# Antibody Fv variants against a Pseudomonas DUF3077 domain-containing protein

Target sequence: MKLTIGAADLESDVLLREALTAYRTYKEADESGVPLEEVRKLGLLFESLIQGVIDSHFLVAGLPPSTIH

Starting Fv, with heavy chain (HC) and light chain (LC) each numbered sequentially: VH: QVQLVQSGAEVKKPGSSVKVSCKASGYTFIEYGIHWVRQAPGQGLEWIGVIIPHSGSTAYNQKFKGRATITADKSTSTAYMELSSLRSEDTAVYYCARKNFEVETGALYFDVWGQGTLVTVSS VL: QIQLTQSPSSLSASVGDRVTITCSASSSVSYIYWYQQKPGKAPKAWIYKTSNLLSGVPSRFSGSGSGTDYTLTISSLQPEDFATYYCQQSSNRPRTFGGGTKVEIK

The two are predicted to dock like this:
């Protein structure tokens, strides 16, 4: 993927980095025994961010957004 | 370079408290948890607890709950561990460590450690 | 909480020997991690999720096991392998380490 393509590509890269950071935080919190309510909030944050990455890819390809379950 | 630099050695009396600092550099502080692990002379490693600086969430080994307090100051990229009601059995080298998760491999491990802080508790 | 018993607590072996270190958990765990610690130094991550070598770890090291019984093996001991090896579990709170196995080279 070239980094010189439109704003959707740049937004996708930012969203991907944010999604990976959220996933790392979620996995570490869960593994470390952080309270389940906090872990669940981190998991929901990750799901939202990864959905944004997927939607960004479909928008660039001209496809309708999808939902991760 | 990613580094964790700890405060210097301490000599304490029984019943007192100690607060050890751990300054992080070379990475984005809030993206990783900071764990505390101790090692008594000639003994193995013992996990104390963690702070997740992004949320401020903590978790503790039950053995230390009520005596250990782990905090973080985002503005200085520094984590702290305070241990109260010290006893001679608390004499140990105290390490801070960053735990990393490698997404591609699923690995969760302590990838960067501080140099250690010797805390000696003697009467 | 889960106790990890490492055996032997220490051993002495010659360069080239095959060395096996065991880590027994008081109840079933999903994975074991291994750390290497040299005198006066902080530990280093060595093996993750039972059998996977971290980057830079020589291929003479291997890990195996499941349930309660895990091993770290050095197929041909080298002088730089002198260290104490710790197993760790993260399946249950608190996160616990084994007592360590000190490896000395004759």
């Amino acid at each position: 993927m070239k980094l010189t393509i439109g704003a959707a590509d740049l937004e996708s890269d930012v969203l991907l980095r944010e999604a990976l950071t959220a996933y790392r935080t979620y996995k570490e919190a869960d593994e470390s025994g952080v309270p389940l309510e906090e872990v669940r909030k981190l998991g929901l944050l990750f799901e939202s961010l990864i959905q944004g990455v997927i939607d960004s890819h479909f928008l660039v390809a001209g496809l309708p957004p999808s939902t991760i379950h | 370079q990613v580094q964790l630099v700890q405060s210097g050695a301490e000599v304490k009396k029984p019943g007192s408290s100690v607060k050890v600092s751990c300054k992080a550099s070379g990475y984005t502080f809030i993206e990783y948890g900071i764990h505390w692990v101790r090692q008594a002379p000639g003994q193995g490693l013992e996990w104390i607890g963690v702070i997740i600086p992004h949320s401020g969430s903590t978790a503790y080994n039950q053995k230390f709950k009520g005596r250990a307090t782990i905090t973080a100051d985002k503005s200085t990229s520094t984590a702290y561990m305070e241990l109260s009601s010290l006893r001679s059995e608390d004499t140990a080298v105290y390490y801070c460590a960053r735990k990393n998760f490698e997404v591609e491999t699923g690995a969760l491990y302590f990838d960067v450690w501080g140099q250690g802080t010797l805390v000696t508790v003697s009467s | 909480q889960i106790q990890l018993t490492q055996s032997p607590s220490s051993l002495s072996a010659s360069v080239g020997d095959r060395v096996t270190i065991t880590c027994s958990a008081s109840s079933s765990v999903s994975y074991i991690y291994w750390y290497q610690q040299k005198p006066g130094k902080a530990p280093k991550a060595w093996i993750y999720k039972t059998s996977n070598l971290l980057s830079g770890v020589p291929s003479r090291f291997s890990g195996s096991g499941s349930g309660t019984d895990y091993t770290l093996t050095i197929s041909s001991l080298q002088p730089e392998d002198f260290a104490t090896y710790y197993c760790q579990q993260s399946s249950n709170r608190p996160r616990t380490f084994g007592g360590g196995t000190k490896v000395e080279i004759k």

Nothing here is measured; every structure and outcome is a computed prediction.

## HC S57R

HC S57, in CDR-H2, rests against target V34. Would the Fv bind better or worse with arginine here?

Result: Worse, the prediction suggests. No reliable pose emerges, but arginine may be too long for this spot.

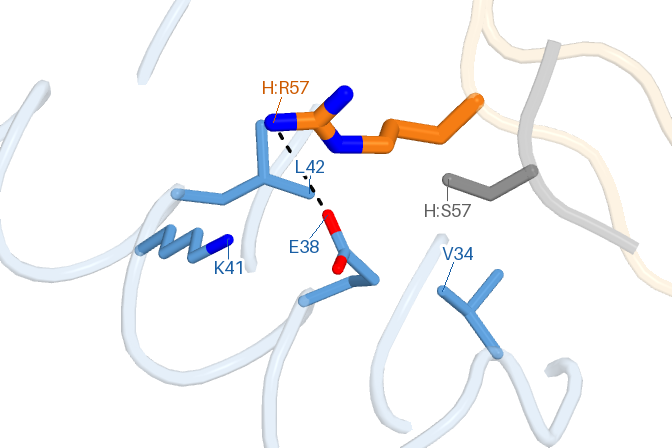
HC S57R, with the old side chain gray, the new one orange, and target V34, E38, K41 and L42 blue. In every panel, a dashed line is a polar contact in that particular model; the description keeps to bonds found in a majority of the models.

## HC Y32W

In CDR-H1, HC Y32 lies against target R24. Does tryptophan favor or disfavor complex formation?

Result: Disfavored, as modelled. Its contacts are uncertain, though the double ring plausibly needs more room than tyrosine leaves.

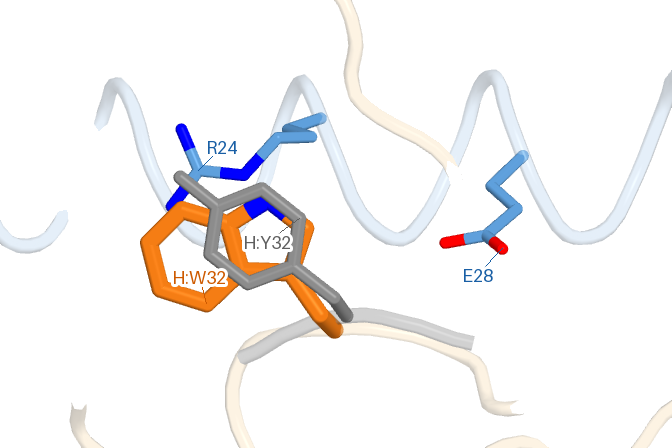
HC Y32W beside target R24 and E28.

## HC G33H

The backbone of HC G33, in CDR-H1, hydrogen-bonds to target E28. What binding outcome should we expect from histidine?

Result: Likely impaired relative to the reference. The complex cannot be placed confidently. Adding a side chain could crowd target E28 away from the backbone.

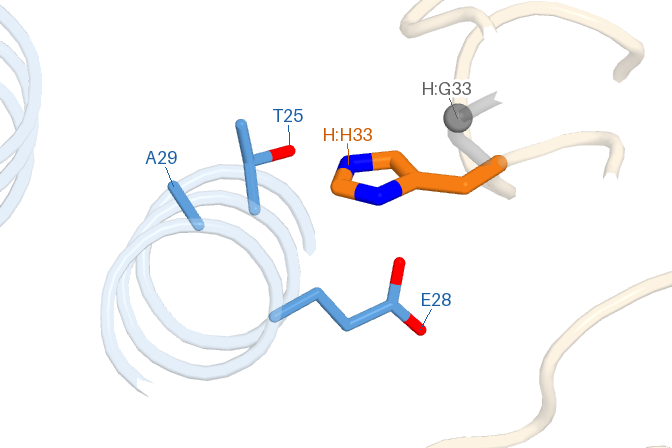
HC G33H near target T25, E28 and A29.

## HC Y32F

This mutation removes the hydroxyl from HC Y32, the ring against target R24. Is that a stronger or weaker binder?

Result: Neither; predicted binding is comparable. Phenylalanine keeps the contact, suggesting that ring size matters more than the hydroxyl. Tyrosine stays.

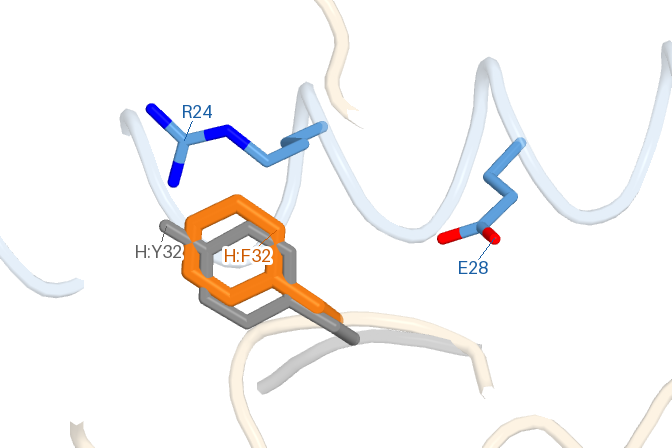
HC Y32F beside target R24 and E28.

## LC V29L

LC V29, in CDR-L1, has no consistent contact with the target. What is leucine's effect on binding?

Result: Neutral, as computed. Leucine does not engage the target either, which probably explains why, and it is not kept.

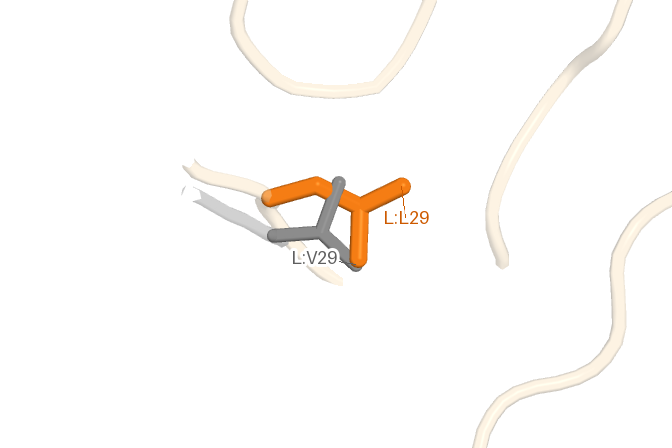
LC V29L, with no target residue close enough to draw.

## HC A59L

HC A59, in CDR-H2, sits against target loop residues G33 and V34. Is leucine tolerated without loss of affinity?

Result: No, predicted affinity falls. There is no dependable pose to inspect, but a branched side chain may hold the target loop too far away.

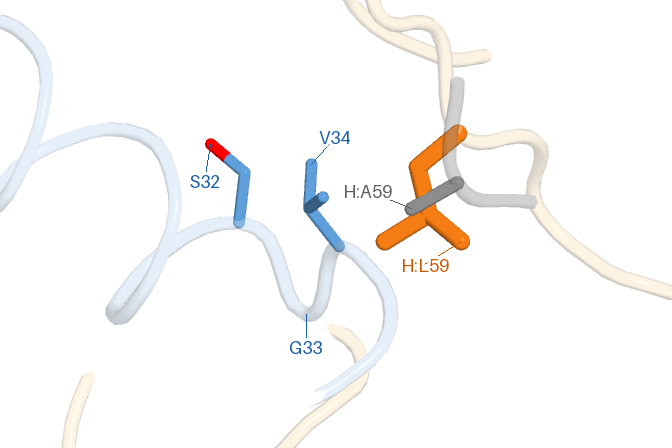
HC A59L facing target S32, G33 and V34.

## HC K99D

HC K99, in CDR-H3, only grazes target E28. Would the Fv bind more or less tightly after a switch to aspartate?

Result: Less tightly, according to the prediction, so the starting design remains the reference. The pose is uncertain, but a negative charge near target E28 and E31 probably meets repulsion.

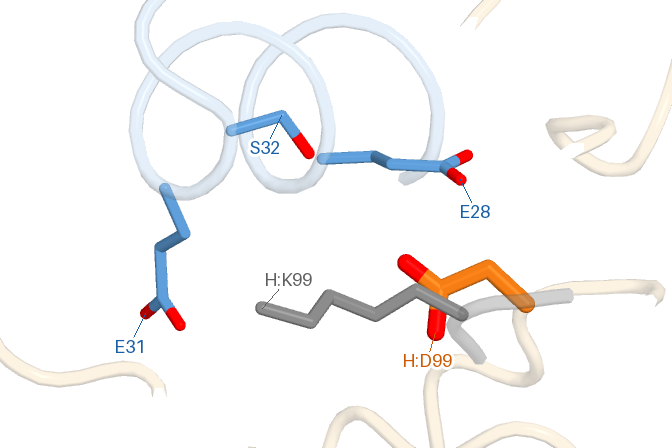
HC K99D near target E28, E31 and S32.

## HC F101I

HC F101, in CDR-H3, leans on target helix residues Y23, R24 and K27. Is complex formation favored or disfavored by isoleucine?

Result: Favored in the model, making this candidate the reference. Isoleucine touches the same residues. Elsewhere, HC W47 and A59 meet target S32, while HC S57 leaves target V34. The gain may reflect a shift in how the Fv sits.

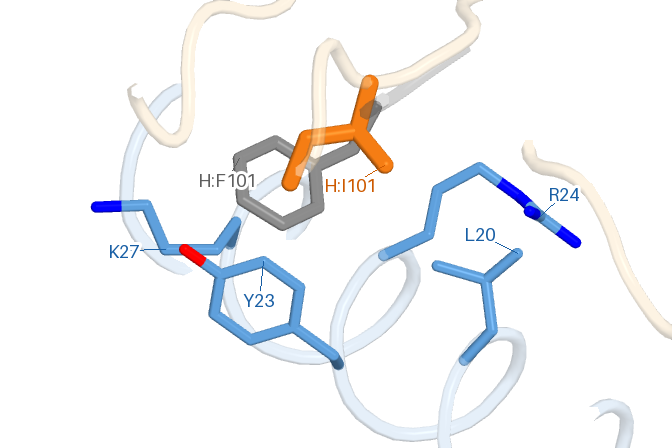
HC F101I with target L20, Y23, R24 and K27, the old binder overlaid on the new pose.

## HC H54L

HC H54, in CDR-H2, makes no lasting target contact. How is leucine expected to affect binding?

Result: Likely comparable to the reference, which stands. Leucine reaches target T25 and HC S57 regains target V34, but HC W47 and A59 lose target S32. These changes may cancel out.

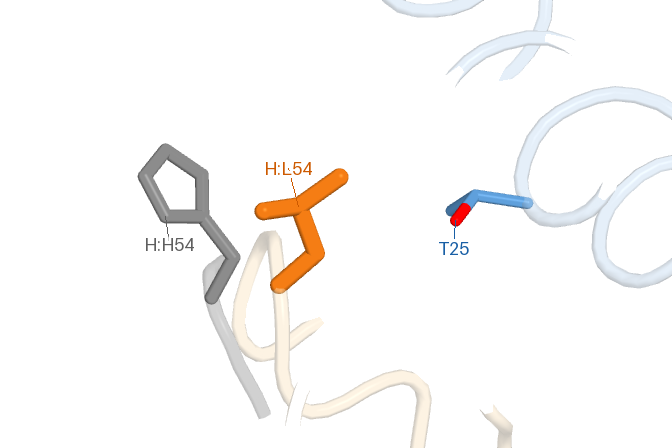
HC H54L next to target T25.

## HC H35Y + HC T105V

HC H35, in CDR-H1, hydrogen-bonds to target E28, while HC T105, in CDR-H3, has no regular target partner. Would tyrosine and valine, respectively, make a stronger or weaker binder?

Result: Much weaker, by prediction, with no trustworthy pose. Bulky tyrosine could disrupt the bond to target E28, but the two mutations' effects cannot be separated.

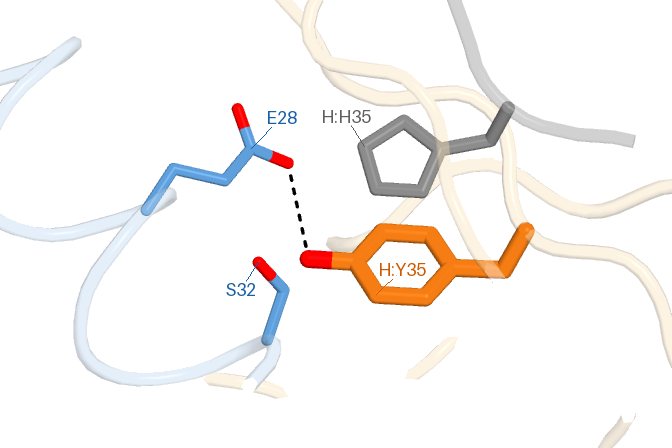
HC H35Y beside target E28 and S32.

## HC H54L + HC V103F

Leucine again replaces the unengaged HC H54, and phenylalanine replaces HC V103, a CDR-H3 residue touching target L20. What is the effect on binding?

Result: Positive in the model, and both mutations enter the reference. HC F103 spans target L20 and Y23, HC L54 just brushes target T25, and HC S57 recovers target V34. Since HC H54L alone is neutral, the ring's broader hydrophobic contact probably drives the gain, though the two could cooperate.

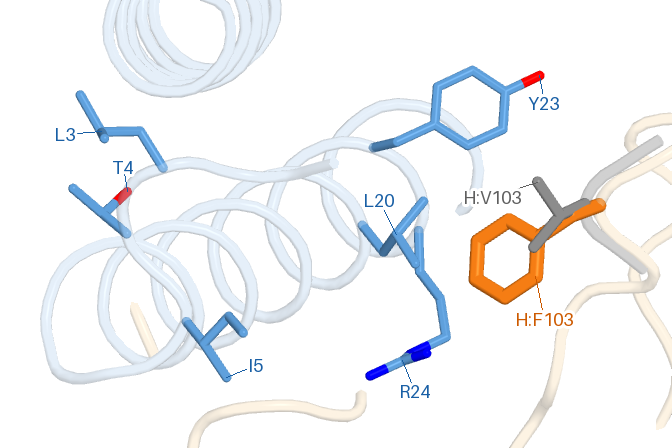
HC V103F among target L3, T4, I5, L20, Y23 and R24.

## HC Y32F, revisited

HC Y32 still lies against target R24 in this reference. Is phenylalanine tolerated without loss of affinity?

Result: Yes, with predicted affinity about unchanged. The contact persists and the hydroxyl again looks dispensable. The reference keeps tyrosine.

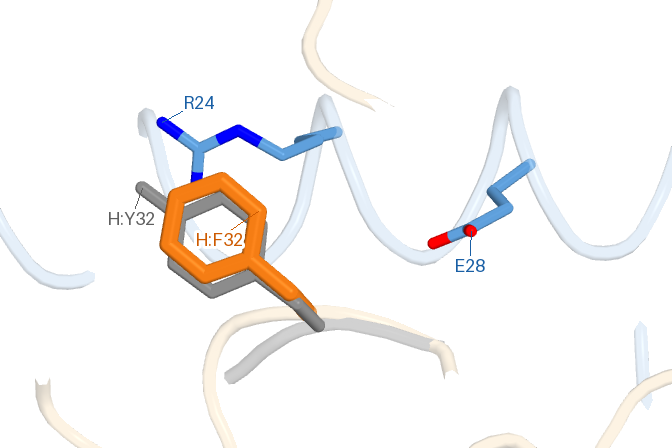
HC Y32F with target R24 and E28.

## HC H35A + HC N100G

HC H35 hydrogen-bonds to target E28, and HC N100, in CDR-H3, skims target R24. Would the Fv bind better or worse with these trimmed to alanine and glycine, respectively?

Result: Worse, as computed. Neither new residue holds a target contact, and HC L108 loses target E28, although LC R95 gains a salt bridge to target E31. The missing hydrogen bond, a floppier CDR-H3, or both could be responsible.

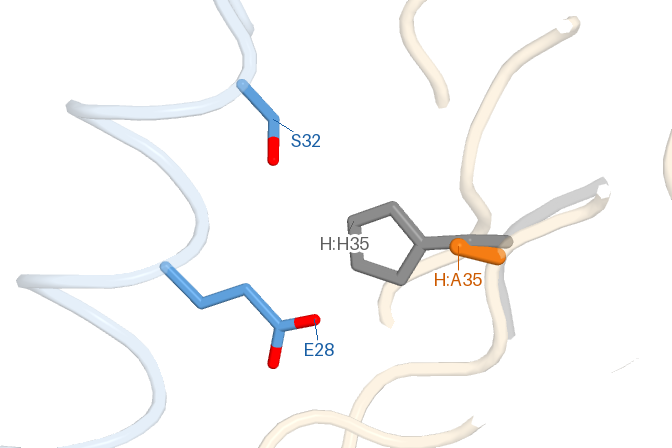
HC H35A near target E28 and S32.

## HC L108F

HC L108, in CDR-H3, nestles against target K27, E28 and E31. Does phenylalanine favor or disfavor complex formation?

Result: Neither; modelled binding is similar, and leucine stays. The ring keeps those partners. HC L54 settles onto target T25, HC S57 hydrogen-bonds to target E38, and HC K99 gains a backbone hydrogen bond with target R24. However, HC I101 loses target Y23, R24 and K27, perhaps offsetting the gains.

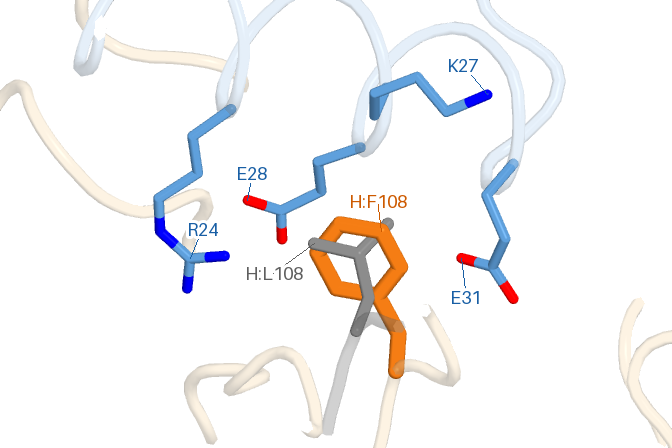
HC L108F against target R24, K27, E28 and E31.

## HC I101V + LC R95Y

HC I101 contacts target Y23, R24 and K27. LC R95, in CDR-L3, touches target E31 and hydrogen-bonds to its backbone. What binding outcome is expected from valine and tyrosine, respectively?

Result: Likely comparable to the reference, so neither is adopted. Valine loses target K27, while tyrosine touches and hydrogen-bonds to target E31 and S32. Packing against target E28 passes from HC L108 to HC H35. Gains and losses may balance.

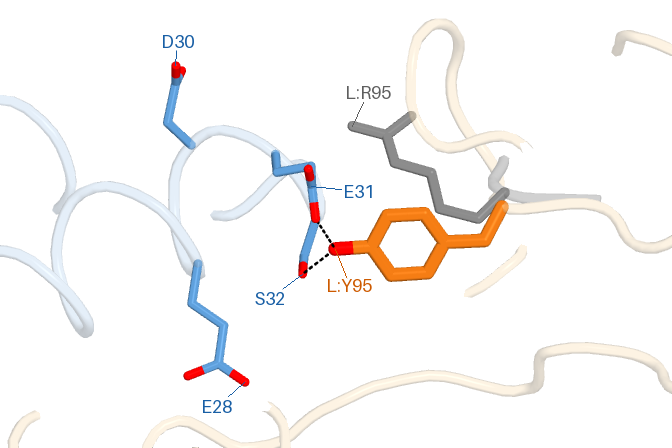
LC R95Y near target E28, D30, E31 and S32.

## HC I101F

This mutation returns HC I101, which contacts target Y23, R24 and K27, to the original phenylalanine. Is that a stronger or weaker binder?

Result: Stronger, the model predicts, and it becomes the reference. Phenylalanine keeps the same partners, while HC L54 closes onto target T25 and HC S57 hydrogen-bonds to target E38. Because the opposite swap helps in the starting design, the preference may depend on HC L54 and F103. The contacts at HC 101 do not themselves explain the reversal.

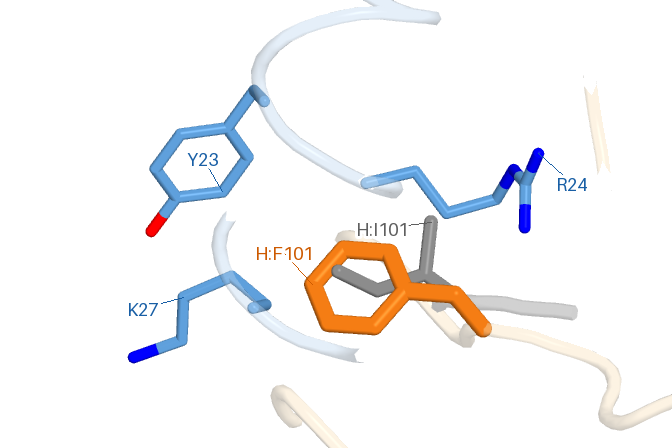
HC I101F against target Y23, R24 and K27.

## The top-ranked design

The best design is the start plus HC H54L + HC V103F. Its predicted binding is far better than the start's, and its interface is modelled with moderate confidence.

Final sequence: VH: QVQLVQSGAEVKKPGSSVKVSCKASGYTFIEYGIHWVRQAPGQGLEWIGVIIPLSGSTAYNQKFKGRATITADKSTSTAYMELSSLRSEDTAVYYCARKNFEFETGALYFDVWGQGTLVTVSS VL: QIQLTQSPSSLSASVGDRVTITCSASSSVSYIYWYQQKPGKAPKAWIYKTSNLLSGVPSRFSGSGSGTDYTLTISSLQPEDFATYYCQQSSNRPRTFGGGTKVEIK

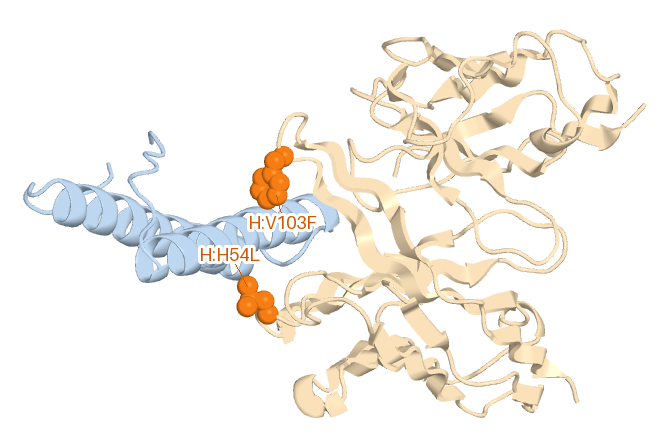
The whole final complex, with the target pale blue, the binder pale orange, and side chains that differ from the start as orange spheres.

## What this target wants from a binder

The predictions favor hydrophobic cover along the target helix from L20 to K27: phenylalanine at HC 103, and tyrosine or phenylalanine at HC 32. At HC 101, phenylalanine beats isoleucine once HC L54 and F103 are present. HC L54 meets target T25, though it brings no clear gain alone.

In the models, the target's acidic residues call for hydrogen-bond donors and positive charge. Target E28 bonds to HC H35 and the HC G33 backbone, with HC I52 and L108 packed around it. Target E31 forms salt bridges with HC K99 and LC R95, as target D30 does with LC R93. Tyrosine is also tolerated at LC 95, at least alongside HC I101V.

Near target G33 and V34, the predictions favor small residues: serine over arginine at HC 57, and alanine over leucine at HC 59. They also argue against tryptophan at HC 32, histidine at HC 33 and aspartate at HC 99. Replacing HC H35 looks risky too, although both candidates that do so carry a second mutation.